Target, a bacterial GIY-YIG domain-containing protein: MRTPVDYMYVYILASDIGVLYIGVTNNLYDRVVQHRMKLNRGFTTEKQCTKLVYFEIHDTPGEAIEREKQIKGWRREKKKRLIGSLNPPWIDLTLFLPRSDEDLDV

Starting design, a 68-residue minibinder: MSIEERVEEALKSEANRIALRWLRKKLGMSKKEAKEILKEYLRKHKVKTRQDALAIAIKIMIDQYLKQ

Predicted complex (target, then binder):
């Protein structure tokens, strides 16, 4: 079993009404949980971006940060095409993630 | 080396082993079922990177999830 290396995830969260949030993290499951626990004072739940609709993995933090910046600069339709390339039904991909307390490693 | 032998070698890669474990653990399918589904996708797709393998696993998991 190898220890993890310095790779990062770039991810996209969606709200119920289709608002998109782009982020970077080294622990995707925990970050999505954090977004959900921050069901924030004063925001309506329909605008909160808590549904994981896309993610990708990068070998270095630098690559992930540059990809995040790239995606953030895209028009909404291009972001939606990226999501559709992986997850056409826009289901919550958190269903497929290992939790931080699960053994995903070999 | 046959196509089937190349697919078997690809299954030994770290990325594909992770994908196989996800299919079994998250969808509750047998090792045999998960392996056959992953092989079908590996015959059709070029897997060069860790992201390629991860994307294939996710697409398979989405397809299998929707069938249930």
């Amino acid at each position: 079993m190898r220890t993890p290396v310095d790779y990062m995830y770039v991810y996209i969260l969606a709200s119920d009404i289709g608002v998109l949030y782009i982020g970077v993290t080294n622990n995707l499951y925990d970050r999505v949980v954090q977004h959900r626990m921050k069901l924030n004072r004063g925001f309506t739940t329909e605008k909160q971006c808590t549904k994981l609709v896309y993610f990708e993995i990068h070998d270095t933090p630098g690559e992930a940060i540059e990809r995040e910046k790239q995606i953030k600069g895209w028009r909404r339709e291009k972001k939606k095409r990226l999501i559709g390339s992986l997850n056409p039904p826009w289901i919550d991909l958190t269903l497929f993630l290992p939790r931080s307390d699960e053994d995903l490693d070999v | 080396m046959s196509i089937e032998e190349r697919v078997e070698e690809a299954l030994k890669s770290e990325a594909n082993r992770i994908a196989l474990r996800w299919l079994r653990k998250k969808l509750g399918m047998s090792k045999k079922e998960a392996k056959e589904i992953l092989k079908e996708y590996l015959r059709k797709h070029k897997v060069k990177t860790r992201q390629d393998a991860l994307a294939i696993a996710i697409k398979i998991m989405i397809d299998q999830y929707l069938k249930q």

All structures and outcomes here are computed predictions, and no binding was measured.

## Mutant 1: W22Y

Binder Trp22, in helix 2, rests against target Phe55 and Pro98. Replacing it with tyrosine is predicted to stabilize the complex greatly, and W22Y enters the working design. Tyr22 contacts target Phe96 instead, while binder Arg21 gains contact with target Pro98 and a salt bridge to Glu102. The smaller ring may let this helix settle more favorably.

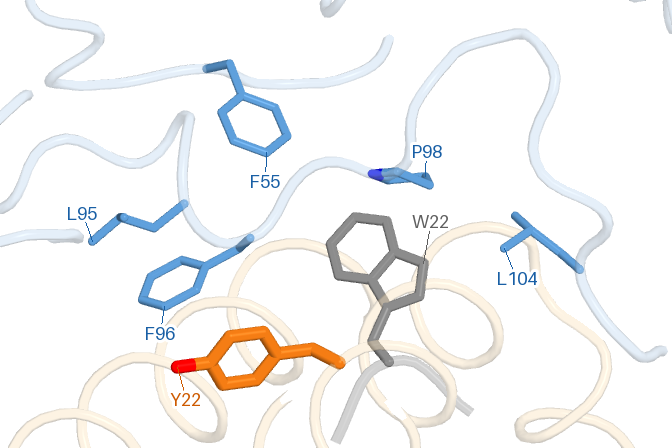
W22Y near target Phe55, Phe96 and Pro98, with the old side chain gray, the new one orange and target residues blue. The close-ups each come from a single predicted structure, whose polar contacts are dashed; the text goes by what most predictions agree on, which may be fewer bonds.

## Mutant 2: R21W

Binder Arg21 now touches target Pro98, Glu102 and Leu104, forming a salt bridge with the glutamate. The mutant ranks higher, so R21W is kept. Tryptophan retains these partners and hydrogen-bonds to Glu102. Binder Arg17, Ile18 and Lys25 also engage target Asp105, Leu104 and the Val106 backbone, respectively. The benefit may come from this wider hold on the target's tail rather than from the ring itself.

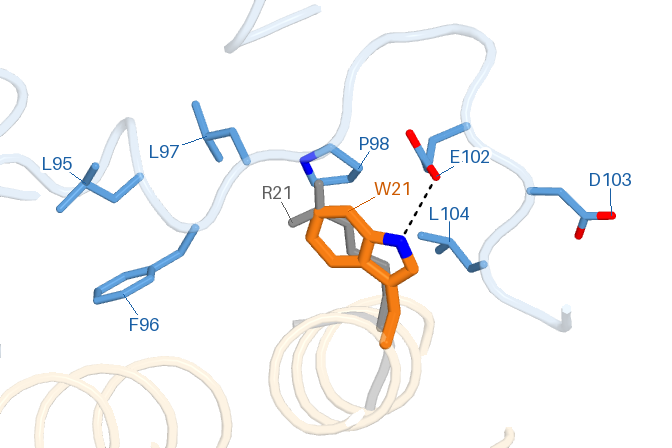
R21W beside target Pro98, Glu102 and Leu104.

## Mutant 3: I37V

Ile37, in binder helix 3, makes no consistent target contact. Shortening it to valine is expected to hurt, and isoleucine stays. Val37 is also off the interface, so contacts offer no explanation; losing a methyl group might loosen the binder's own packing.

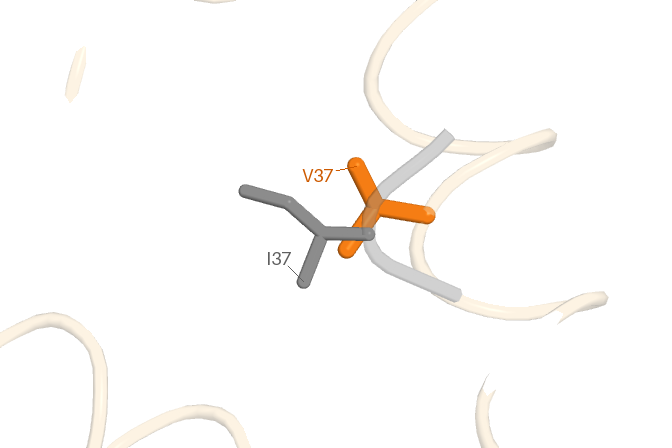
I37V, with no target residue close enough to show.

## Mutant 4: L20F

Binder Leu20, in helix 2, has no lasting partner on the target. Phenylalanine leaves the ranking about the same and is not adopted. Phe20 reaches target Val106, as do binder Trp21 and Arg24, but binder Ile18 loses target Leu104 and binder Lys25 loses its backbone hydrogen bond. The gains and losses plausibly cancel.

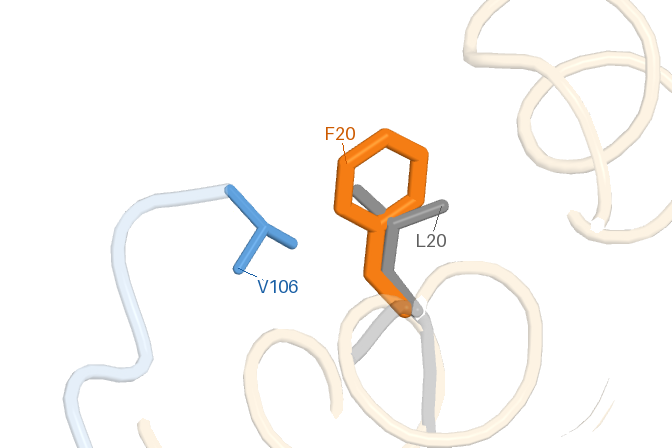
L20F near target Val106.

## Mutant 5: R24F

Arg24, in binder helix 2, only grazes target Val106. This substitution is predicted to destabilize the complex severely and is dropped. Phe24 is just as marginal, while the polar links from binder Arg17, Trp21 and Lys25 to target Asp105, Glu102 and Val106 disappear. Arginine's positive charge may help keep the acidic tail in place.

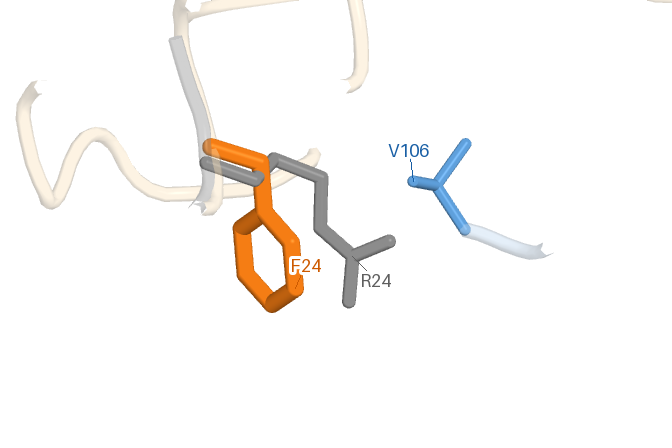
R24F near target Val106.

## Mutant 6: I18L

Binder Ile18, in helix 2, lies against target Pro98 and Leu104. With leucine, the predicted stability is essentially unchanged, and Ile18 remains. Leu18 keeps only Pro98. Binder Trp21 picks up target Phe96, but its hydrogen bond is lost, as is that of binder Lys25. Either aliphatic shape appears acceptable.

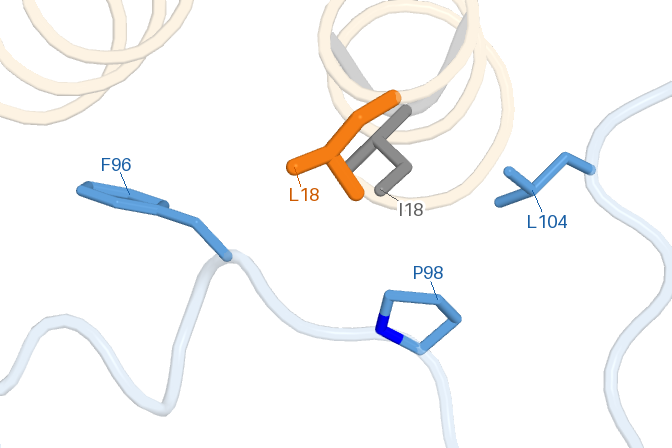
I18L near target Phe96, Pro98 and Leu104.

## Mutant 7: N16M

Asn16, in binder helix 2, does not regularly meet the target. Methionine is expected to help, and N16M joins the working design. Met16 gains no steady partner, and binder Lys25 loses its hydrogen bond to target Val106, so the contacts do not explain the gain. Methionine's greater helix propensity is one possible cause.

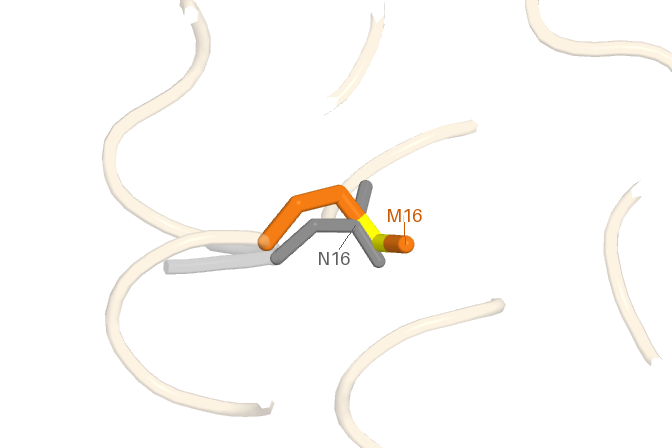
N16M, with no target residue in range.

## Mutant 8: L20M

Binder Leu20 still lacks a consistent target contact. The methionine mutant ranks about level with the working design, which keeps leucine. Met20 likewise finds no partner, and the position seems indifferent among the hydrophobic residues tried.

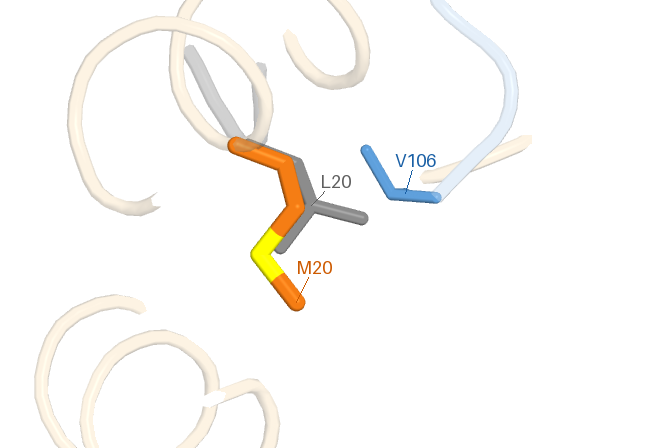
L20M near target Val106.

## Mutant 9: Y65D

Binder Tyr65, in helix 4, sits against target Ile91, Leu95 and Phe96. Aspartate ranks far lower and is discarded. Asp65 holds none of these contacts. A short, charged side chain probably cannot cover this hydrophobic patch and is costly to strip of water beside it.

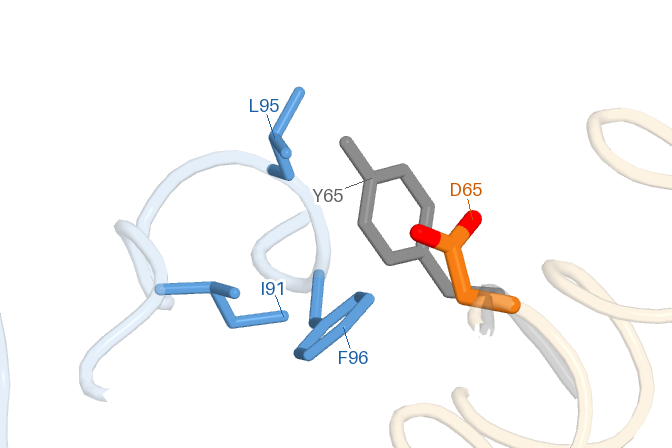
Y65D facing target Ile91, Leu95 and Phe96.

## Mutant 10: A55Y

Ala55, in binder helix 4, just brushes target Leu86. Tyrosine is expected neither to help nor to hurt, so alanine stays. Tyr55 leans on Leu86 and hydrogen-bonds to the backbone of target Ser85. These additions may be too exposed to contribute much.

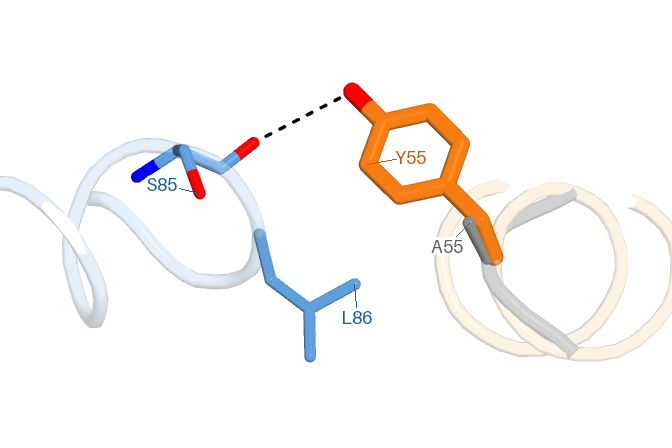
A55Y beside target Ser85 and Leu86.

## Mutant 11: W21R

Binder Trp21 contacts target Leu97, Pro98, Glu102 and Leu104, with a hydrogen bond to Glu102. Restoring arginine makes little predicted difference, and tryptophan is retained. Arg21 recovers the salt bridge but lacks Leu97, and binder Ile18 loses target Leu104. Tryptophan's earlier advantage does not recur with binder Met16 present, suggesting that it depends on context.

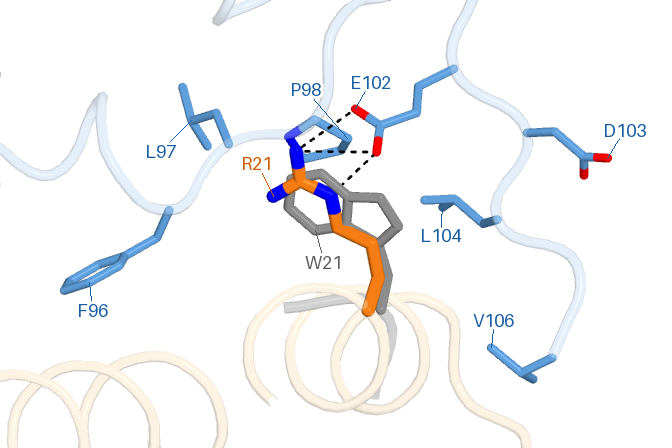
W21R near target Leu97, Pro98, Glu102 and Leu104.

## Mutant 12: I18L

Binder Ile18 still touches target Pro98 and Leu104 in the design carrying N16M. Leucine again ranks about the same and is not taken up. Leu18 gives up Leu104, and binder Trp21 loses its hydrogen bond to target Glu102. Neither interaction appears essential.

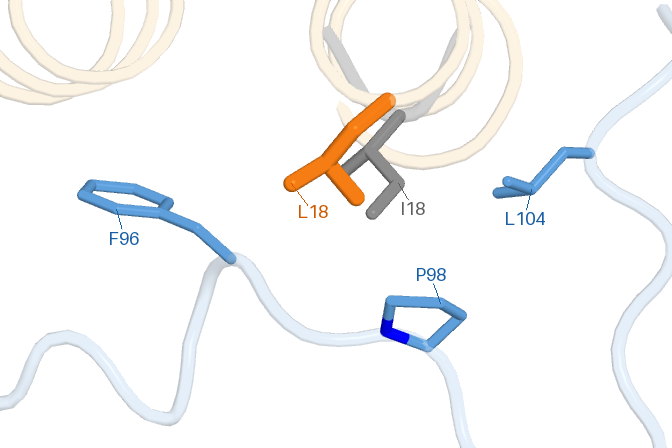
I18L alongside target Phe96, Pro98 and Leu104.

## Mutant 13: Y65N

This substitution returns to binder Tyr65, which covers target Ile91, Leu95 and Phe96. Asparagine is predicted to destabilize the complex, so tyrosine stays. Asn65 retains only Phe96. Its smaller penalty relative to aspartate suggests that losing the ring is costly and that a negative charge adds to the cost.

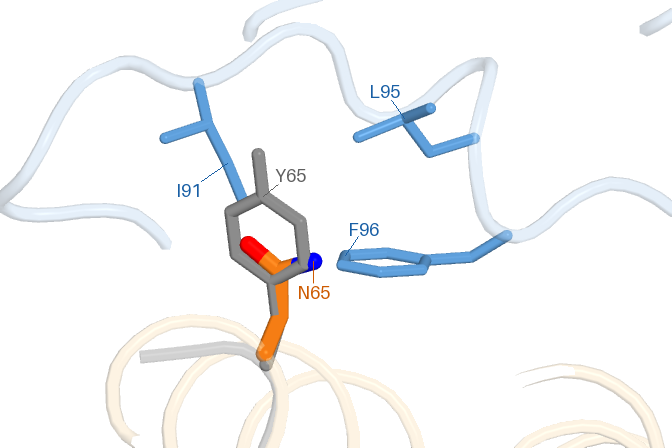
Y65N facing target Ile91, Leu95 and Phe96.

## Mutant 14: L54I

Binder Leu54, in helix 4, lies along target strand residues Phe55, Glu56 and Ile57. Isoleucine is expected to hurt and is not kept. Ile54 loses Glu56, and binder Ile62 separates from target Leu93. Branching closer to the backbone may spoil the fit of the helix against the strand.

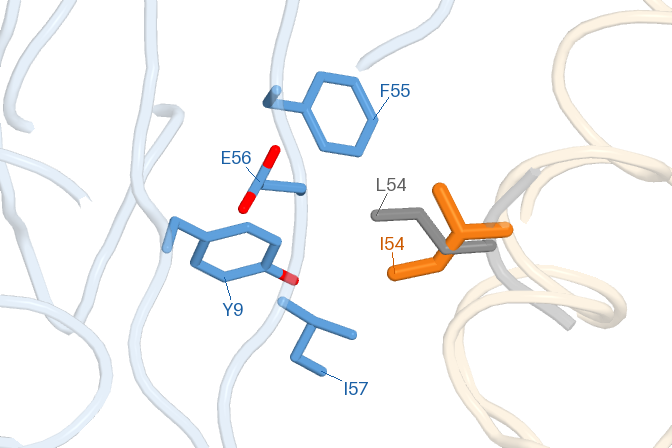
L54I against target Phe55, Glu56 and Ile57.

## Mutant 15: I58Y

Ile58, in binder helix 4, contacts target Phe55 and Leu86. The tyrosine mutant ranks higher and becomes the working design. Tyr58 keeps both partners, reaches target Asn87 and Leu93, and hydrogen-bonds to the Phe55 backbone. Binder Glu14 gains contacts with target Tyr7 and Ile57 and a hydrogen bond to Tyr9, while binder Ile18 loses target Pro98 and binder Trp21 loses target Glu102. The ring probably fills this largely hydrophobic site better while anchoring to the strand.

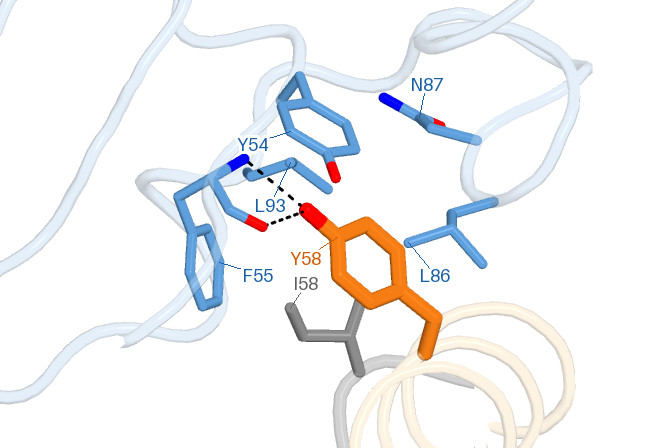
I58Y among target Phe55, Leu86, Asn87 and Leu93.

## Mutant 16: K12F

Binder Lys12, in helix 1, makes only glancing contact with target Tyr7. Phenylalanine has no appreciable predicted effect, and lysine remains. Phe12 merely skims target Arg2 and Tyr7. Binder Leu20 gains target Val106, but binder Ile18 loses target Phe55, and binder Arg17 and Arg24 lose hydrogen bonds to target Tyr7 and Val106. The ring seems too peripheral to matter.

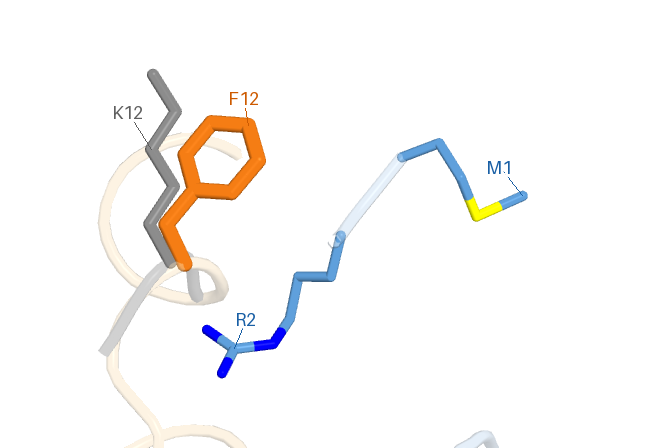
K12F near target Met1 and Arg2.

## Final design and target preferences

The best design carries N16M/R21W/Y22 in helix 2, the last from W22Y, together with I58Y in helix 4. It ranks far above the start, and its interface is predicted with confidence.

Final sequence: MSIEERVEEALKSEAMRIALWYLRKKLGMSKKEAKEILKEYLRKHKVKTRQDALAIAYKIMIDQYLKQ

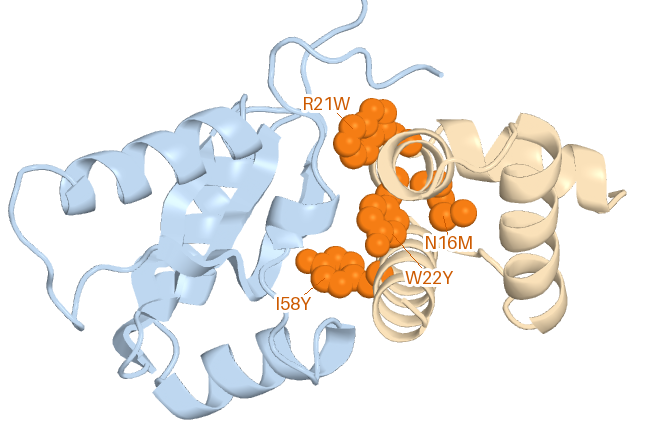
The final complex, with the target pale blue, the binder pale orange and side chains differing from the start as orange spheres.

The predictions favor a binder that covers the target's hydrophobic surface around Phe55, Leu86, Ile91, Leu93, Leu95 and Phe96. In binder helix 4, this means leucine at 54, tyrosine at 58 to combine packing with a backbone hydrogen bond, and tyrosine at 65, supported by hydrophobic Met61, Ile62 and Leu66. In helix 2, tyrosine is preferred over tryptophan at 22, tryptophan or arginine can serve at 21, and isoleucine or leucine at 18. Polar binder residues line the margins: Arg17 pairs with target Asp105, Arg24 with Val106, Arg50 with Asp59, and Glu14 with Tyr9.

The predictions disfavor short polar or acidic residues at binder position 65, phenylalanine in place of Arg24, and isoleucine at 54. Aromatic rings added at peripheral positions 12, 20 and 55 bring no expected gain. Away from the interface, methionine at 16 and isoleucine at 37 are favored, possibly because they support the binder's own fold.